An exposed protein surface that mixes aromatic and aliphatic side chains with polar and charged groups poses a double problem: a binder must cover the nonpolar parts while replacing the hydrogen bonds that buried polar groups lose with water. Here a nanobody (VHH) faced such a site, formed by helices and loops of a DUF5655 domain-containing protein from Pseudomonadota. All structures were computed models, and all binding outcomes were predictions drawn from them rather than measurements.

Target sequence: MGVSGGKAKKAAANSVLTERQQKWFASVEASLERDTGKSIVEWVKIAKKCPETAPRKRAQWFRDKYGLGVNRIAHIVSVAFPGGPSWDEPDALLDQLWKEKDGRAIYEAVVKLVRKEFPEAVIGPRKTFVSFSRKVQFAGILPSKVGKAEIGLPLPVSASKRLEPMKRRPWAEKHSGLLVLYSPKDVDAEVKRLLTLAWAKGA

Starting nanobody: QLQLVESGGGLVQAGGSMRLSCAASGFTNIDIMGWHRQAPGKQRELVAKIRDGITSYDDSVKGRFTISRDNTKNTVYLQMNSLKVEDTAVYYCAARVRVLDFNLGYWGQGTQVTVSS

Co-folded model of the target and the binder:
Amino acid sequence: MGVSGGKAKKAAANSVLTERQQKWFASVEASLERDTGKSIVEWVKIAKKCPETAPRKRAQWFRDKYGLGVNRIAHIVSVAFPGGPSWDEPDALLDQLWKEKDGRAIYEAVVKLVRKEFPEAVIGPRKTFVSFSRKVQFAGILPSKVGKAEIGLPLPVSASKRLEPMKRRPWAEKHSGLLVLYSPKDVDAEVKRLLTLAWAKGA
Amino acid sequence: QLQLVESGGGLVQAGGSMRLSCAASGFTNIDIMGWHRQAPGKQRELVAKIRDGITSYDDSVKGRFTISRDNTKNTVYLQMNSLKVEDTAVYYCAARVRVLDFNLGYWGQGTQVTVSS
Repeated sequence: MGVSGGKAKKAAANSVLTERQQKWFASVEASLERDTGKSIVEWVKIAKKCPETAPRKRAQWFRDKYGLGVNRIAHIVSVAFPGGPSWDEPDALLDQLWKEKDGRAIYEAVVKLVRKEFPEAVIGPRKTFVSFSRKVQFAGILPSKVGKAEIGLPLPVSASKRLEPMKRRPWAEKHSGLLVLYSPKDVDAEVKRLLTLAWAKGA
Repeated sequence: QLQLVESGGGLVQAGGSMRLSCAASGFTNIDIMGWHRQAPGKQRELVAKIRDGITSYDDSVKGRFTISRDNTKNTVYLQMNSLKVEDTAVYYCAARVRVLDFNLGYWGQGTQVTVSS
């Protein structure tokens, strides 16, 4: 039982998988269970209890605690957190998402800040936005119709005079503040402060 | 067990050439294969990738490196010409299996390439 979202999503996907794909997953996961003594369901439950959110820190945690090899860790993490980044996928999605040069520059400045301040953050390019996640998504960034880029935060508008109310909720069901950015120099200490508050809420 | 096994690394003089190979076993369908490198003190960086015959290269290696793939053997190659000291790194093979919305990315153990002046 311990695997909720990952198992349910995989089970639904099995109804559309080819027989070869089903056999491949079964074979990989049977080998995992044989060699480690734990099923994929048990490993996914363990993965969801990992205190680390950064891929390197998660991999180190699994290596230190369970002695797993890199590709077993990658398989477990991919099943536990579907839709996460792949080593190649950010380039294609990012190029499509950030066609406009000024918005791309702002995005890159925010990513540099996030990687410096929150090295455990998982950065997940999607079709219409880029997510920043800890245990849960704590922020998202996308091209702006008002400025060049905008960041959605699970913070009240009162957290900063630069936050605007978000009428739509692209990532969260709760109140979200919208931060509109016009150039890379707008990625300043106030943006760092707001992202830090959002990071704490994603624990 | 899933495996990506690199071969072909070693020591080479600046200006020289070297060819890396990576054989994949235990995979269903690999839609992208690629090469990354990690120089001492730096983060791992994508060097080249190939998807359905379409290649992509980091700017620092364009015109010098060529990626190719033999789909019948699930093997990817990196031909490295006009090598520079700056190309010194551990080179890692990478593969992606895409099944529905799962993006399953896997790595080799790496092979050292050392370019001496």

Numbering is sequential along each chain and follows no antibody scheme. All mutations were in the binder, and target residues are labelled as such. Each variant was made from and compared with the baseline, the best design up to that point.

## Variant 1

A94Y and D101E, both in CDR3, were predicted to weaken binding. A94 had rested against target W87, and D101 had formed a salt bridge with target K9. Tyrosine may have crowded the tryptophan, while glutamate kept the charge but changed its reach. No reliable pose was available to check either idea.

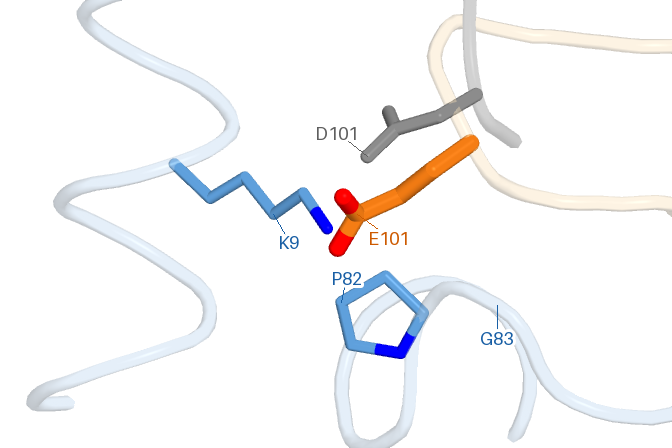
D101E overlaid on the earlier pose, with the old side chain gray, the new one orange, and target K9, P82 and G83 blue. Only one of the repeated predictions is pictured each time, with dashes for its possible hydrogen bonds; some don't hold up in repeat predictions, and the text doesn't count them.

## Variant 2

Pairing A94V with A95W in CDR3 also weakened predicted binding. Both alanines had met target W87, A95 through a backbone hydrogen bond. The variant could not be placed with confidence, but this stretch may have had little room for larger side chains.

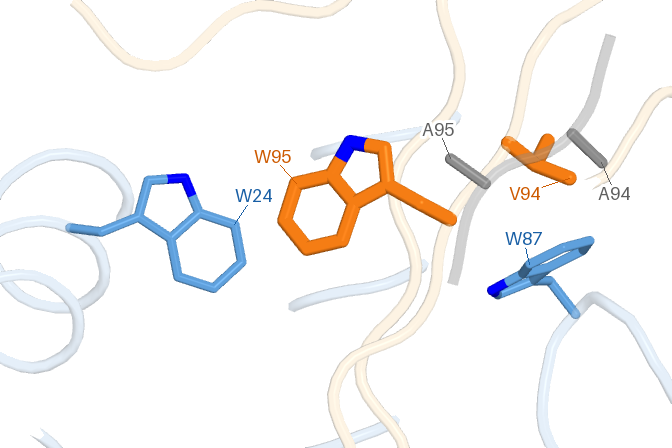
A95W and A94V with target W24 and W87.

## Variant 3

D31E in CDR1, with L100K and F102V in CDR3, was predicted to weaken binding. D31 had lacked a steady contact, whereas L100 had packed against target A13, V16 and L17, and F102 against target K10 and P82. Adding a charge and removing a ring plausibly cost nonpolar packing, although the new contacts were uncertain.

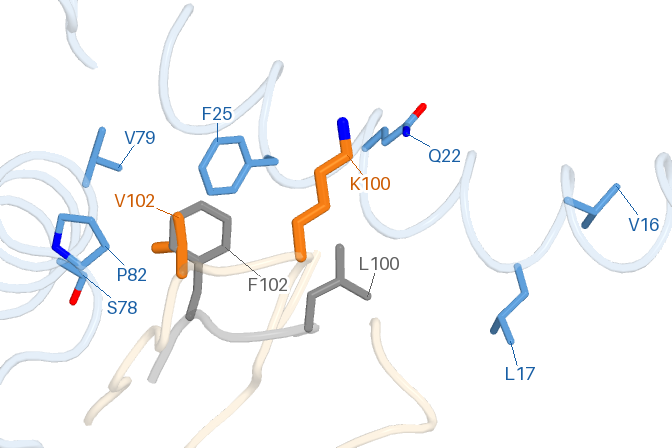
F102V and L100K with target V16, L17, F25 and P82.

## Variant 4

Weaker binding was predicted for F27S in CDR1 with N103D in CDR3. F27 had only grazed target W24, and N103 had lightly touched target S78, G84 and S86. These marginal contacts did not explain the result, and no dependable pose emerged.

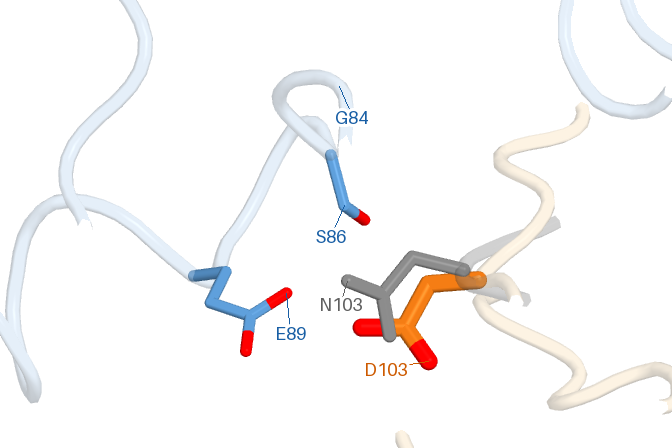
N103D overlaid on the earlier pose, with target G84, S86 and E89.

## Variant 5

The CDR3 mutations F102Y, L104V and G105D were predicted to weaken binding. L104 had lain against target W24, F25 and S78, and G105 had brushed target A74 and W87. With the new geometry unresolved, the added hydroxyl, shorter side chain and new charge all remained possible causes.

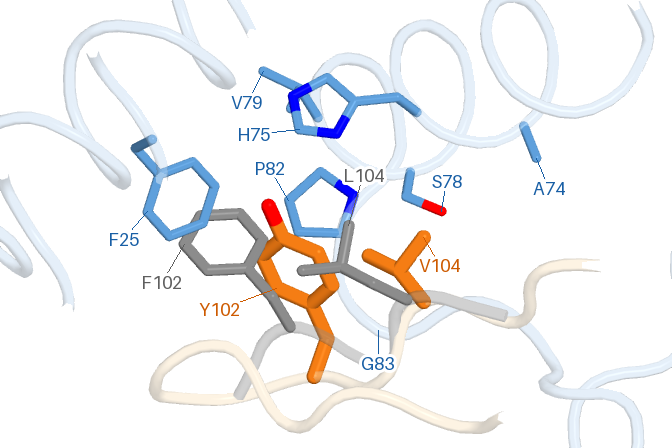
F102Y and L104V overlaid on the earlier pose, with target F25, H75, S78 and P82.

## Variant 6

Combining R98G, L100W and F102D in CDR3 weakened predicted binding. R98 had no stable target partner, but L100 and F102 had both supplied hydrophobic packing. A bulky indole and a carboxylate may have been poor substitutes, though the model did not settle where they lay.

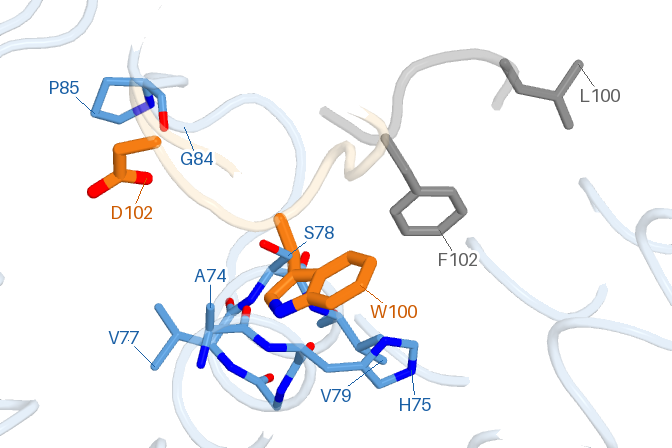
L100W and F102D overlaid on the earlier pose, with target A74 to V79, G84 and P85.

## Variant 7

G26A in CDR1, together with L100Q and N103W in CDR3, was predicted to weaken binding. The G26 backbone had hydrogen-bonded to target W24. No trustworthy pose resulted, but alanine could have restricted that backbone, glutamine made a hydrophobic contact polar, and tryptophan added considerable bulk.

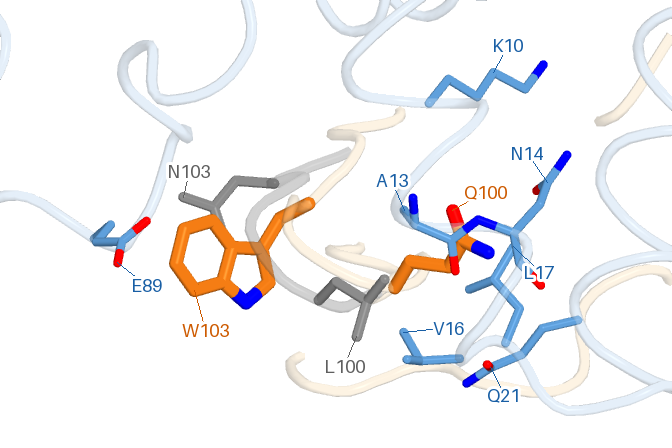
N103W and L100Q overlaid on the earlier pose, with target A13, V16, L17 and E89.

## Variant 8

Predicted binding weakened with I32T in CDR1 and F102I and G105K in CDR3. I32 had packed against target W87 and D88. The first two mutations reduced nonpolar surface, and lysine may have been too large for the glycine's place beside target A74 and W87. The resulting arrangement was uncertain.

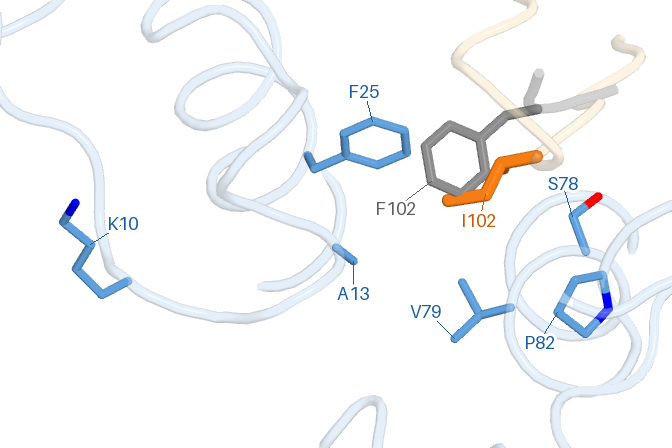
F102I with target K10, F25, S78, V79 and P82.

## Variant 9

F27M in CDR1, with R96H and Y106F in CDR3, was predicted to weaken binding. R96 had formed a salt bridge with target D88, and Y106 a hydrogen bond to target H75. Histidine is shorter and mostly neutral, and phenylalanine lacks the hydroxyl, so both links were probably compromised, although no firm pose confirmed this.

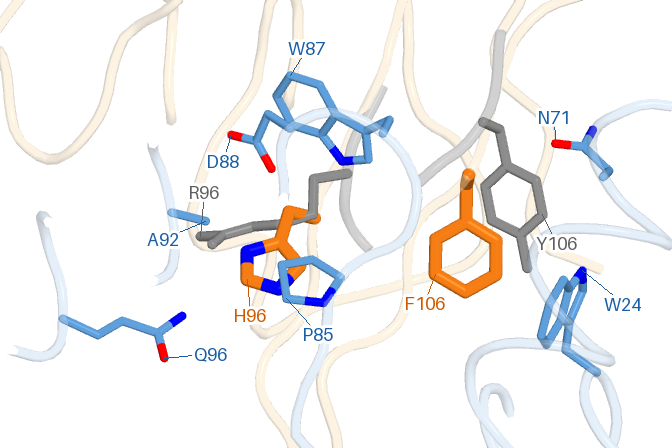
Y106F and R96H with target W24, N71, W87 and D88.

## Variant 10

R51K in CDR2, with F102Y and N103Y in CDR3, gave weaker predicted binding. R51 had made no lasting target contact. The tyrosines may have fitted poorly near target S78 and P82, but the modelled complex was too uncertain to tell.

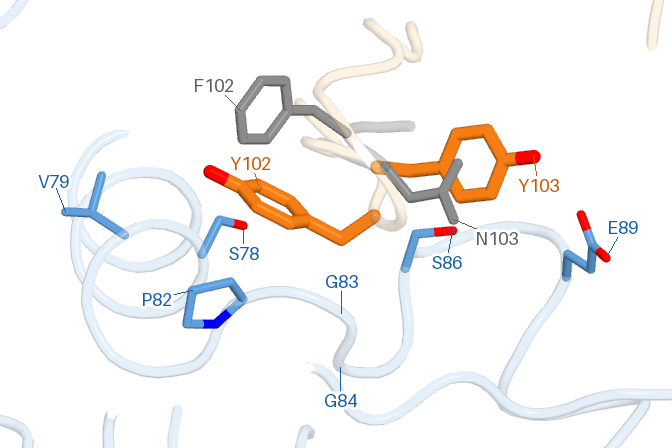
F102Y and N103Y with target S78, P82, G84 and S86.

## Variant 11

F102Y and G105D in CDR3 were predicted to weaken binding, leaving the starting design as the baseline. The pair was thus unfavorable even without the L104V of variant 5. No clear pose emerged, but burying a hydroxyl near target P82 or a carboxylate near target W87 could have been costly.

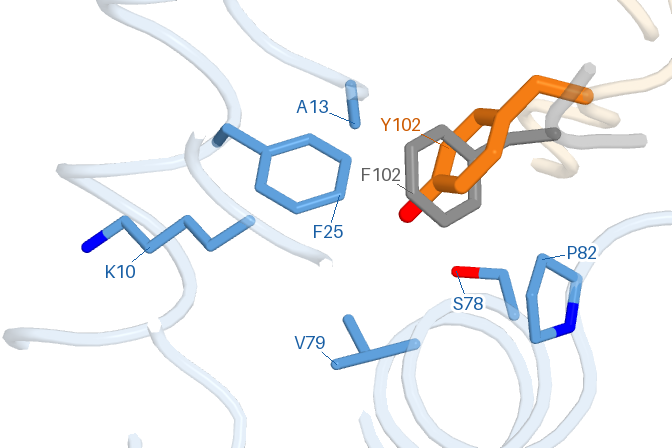
F102Y with target K10, F25, S78, V79 and P82.

## Variant 12

T28I in CDR1, with D101A and N103D in CDR3, was predicted to strengthen binding, and all three entered the baseline. T28 had packed against target W24, and I28 reached target R20 as well. A101 gave up the salt bridge to target K9 and only skimmed target P82 and G83, while D103 grazed target S78.

The pose shifted, bringing binder K49 against target W87 and binder V97 against target W24. The added packing may have outweighed the lost charge pair, although no mutation was tested alone.

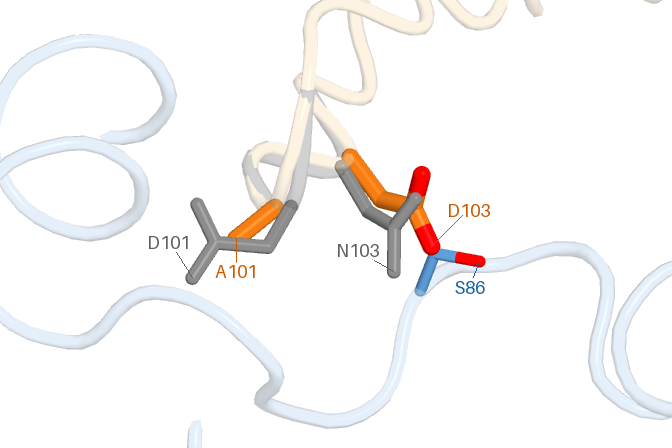
N103D and D101A with target S86, the old binder overlaid on the new pose.

## Variant 13

R51K in CDR2, with the CDR3 reversions A101D and D103N, strengthened predicted binding and gave the next baseline. In another shift of pose, D101 made a backbone-to-backbone hydrogen bond with target G83. N103 bonded through its backbone to target S78 and also bonded to the backbone of target G84. Binder K49 gained a hydrogen bond to the target D88 backbone, and R96 packed against target S86.

This design differed from the start only by T28I and R51K. Since neither residue at position 51 held a steady target contact, I28 was the likelier source of that net gain.

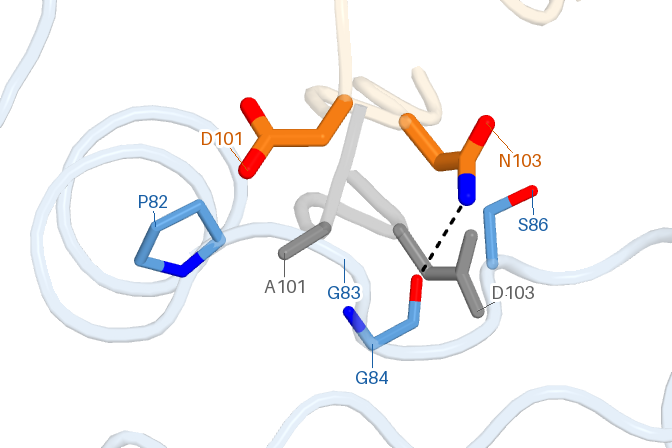
D103N and A101D with target P82, G83, G84 and S86.

## Variant 14

G26L in CDR1, with V99T and L104V in CDR3, was predicted to weaken binding greatly. L26 packed against target W24 but lost glycine's backbone hydrogen bond. T99 kept contact with target F25 but not Q21, while V104 retained leucine's partners, target F25, H75 and S78.

New backbone hydrogen bonds from binder F27, R44 and R98 apparently did not compensate for other losses: L2 left target V28, L100 left target L17, and D101 lost its bond to target G83.

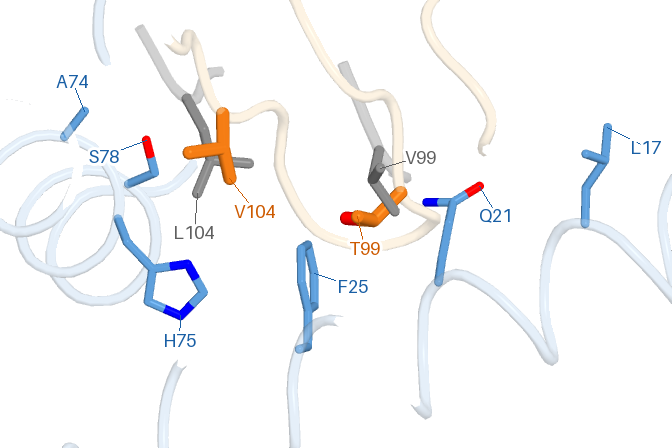
L104V and V99T with target Q21, F25, H75 and S78.

## Variant 15

I32W, K49R and Y106Q, one in each CDR, sharply weakened predicted binding. I32 and K49 had both contacted target W87 and D88, while Y106 had packed against target W24 and N71 and hydrogen-bonded to target H75. The variant had no convincing pose. Crowding around target W87 and loss of the tyrosine ring were both plausible causes.

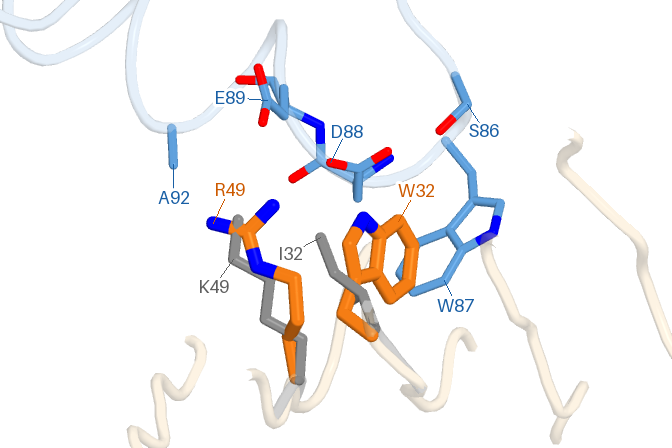
K49R and I32W overlaid on the earlier pose, with target S86, W87, D88 and E89.

## Variant 16

V99I and L104S in CDR3 were predicted to strengthen binding, and both were carried forward. The larger I99 kept contact with target Q21 and F25 and added target W24. S104 exchanged leucine's packing for hydrogen bonds to target S78 and the target A74 backbone.

Binder F102 left target P82 and gained target W24 and H75, suggesting that serine made room for the ring. L100 also reached target S15, while K49 lost its bond to target D88 and Y106 its packing against target W24. Valine, also smaller than leucine, had made no hydrogen bonds at position 104, so the hydroxyl may have mattered as well as size.

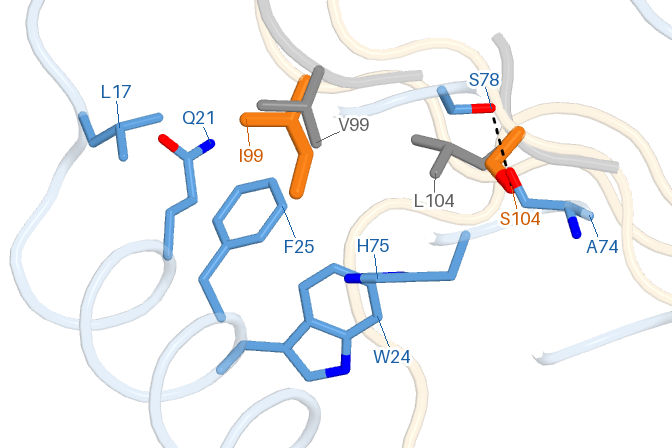
V99I and L104S with target Q21, W24, F25, A74 and S78, the old binder overlaid on the new pose.

## Variant 17

Much weaker binding was predicted for I54M in CDR2 with R96S and F102S in CDR3. F102 had nestled among target W24, F25, H75, S78 and V79, whereas S102 scarcely reached target S78. S96 contacted target W87 and D88, but a hydrogen bond replaced the salt bridge. Position 54 had no steady contact in either form, so the missing ring and charge were the likelier causes. Binder V97 and D101 also lost packing contacts.

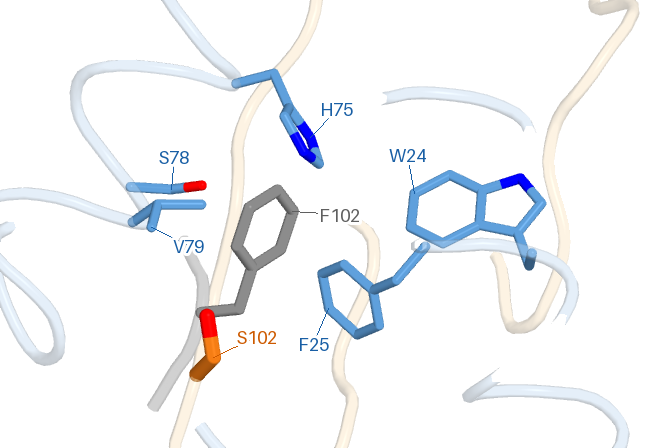
F102S with target W24, F25, H75, S78 and V79.

## Variant 18

G26A in CDR1, with D52G and G53I in CDR2, was predicted to weaken binding. A26 lost the backbone hydrogen bond to target W24, and framework L2 lost contact with target W24 and V28, although Y106 and W107 gained packing against target W24 and V70, respectively. Neither CDR2 position engaged the target steadily before or after. This pointed to G26A, without excluding an effect on CDR2 shape.

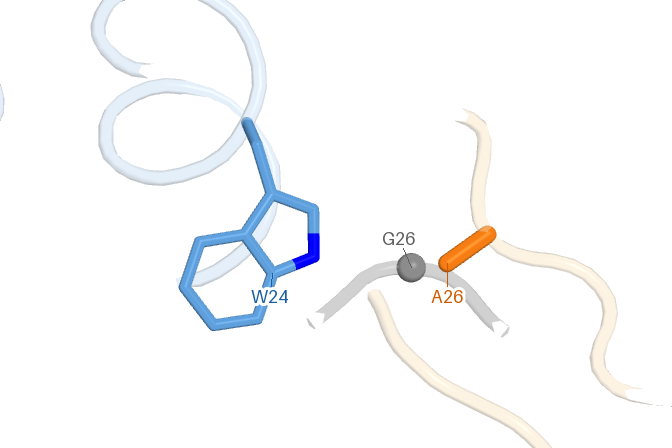
G26A with target W24.

## Final design and site preferences

Variant 16 was the best design overall. It carried T28I, R51K, V99I and L104S, and was predicted to bind far more strongly than the start, with a confidently modelled interface.

Final sequence: QLQLVESGGGLVQAGGSMRLSCAASGFINIDIMGWHRQAPGKQRELVAKIKDGITSYDDSVKGRFTISRDNTKNTVYLQMNSLKVEDTAVYYCAARVRILDFNSGYWGQGTQVTVSS

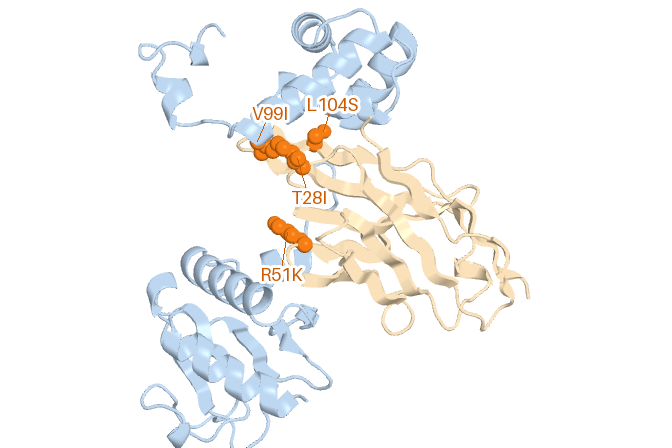
The final complex, with the target pale blue, the binder pale orange, and side chains that differ from the start as orange spheres.

Because mutations came in groups, preferences at single positions remained inferences. The predictions favored hydrophobic cover around target W24 and F25: isoleucine at binder positions 28 and 99 and phenylalanine at 102, supported by L2 and V97, with L100 against target S15 to L17. Around this core they favored specific polar pairings, namely R96 with target D88, Y106 with target H75, and a small hydroxyl side chain at 104 with target A74 and S78. Backbone hydrogen bonds from binder G26, D101, N103 and W107 completed the interface.

The predictions disfavored combinations that replaced binder G26, R96, L100, F102 or Y106, even conservatively, and those that enlarged A94 or A95, placed an aromatic ring at 103, or introduced a charge at 105.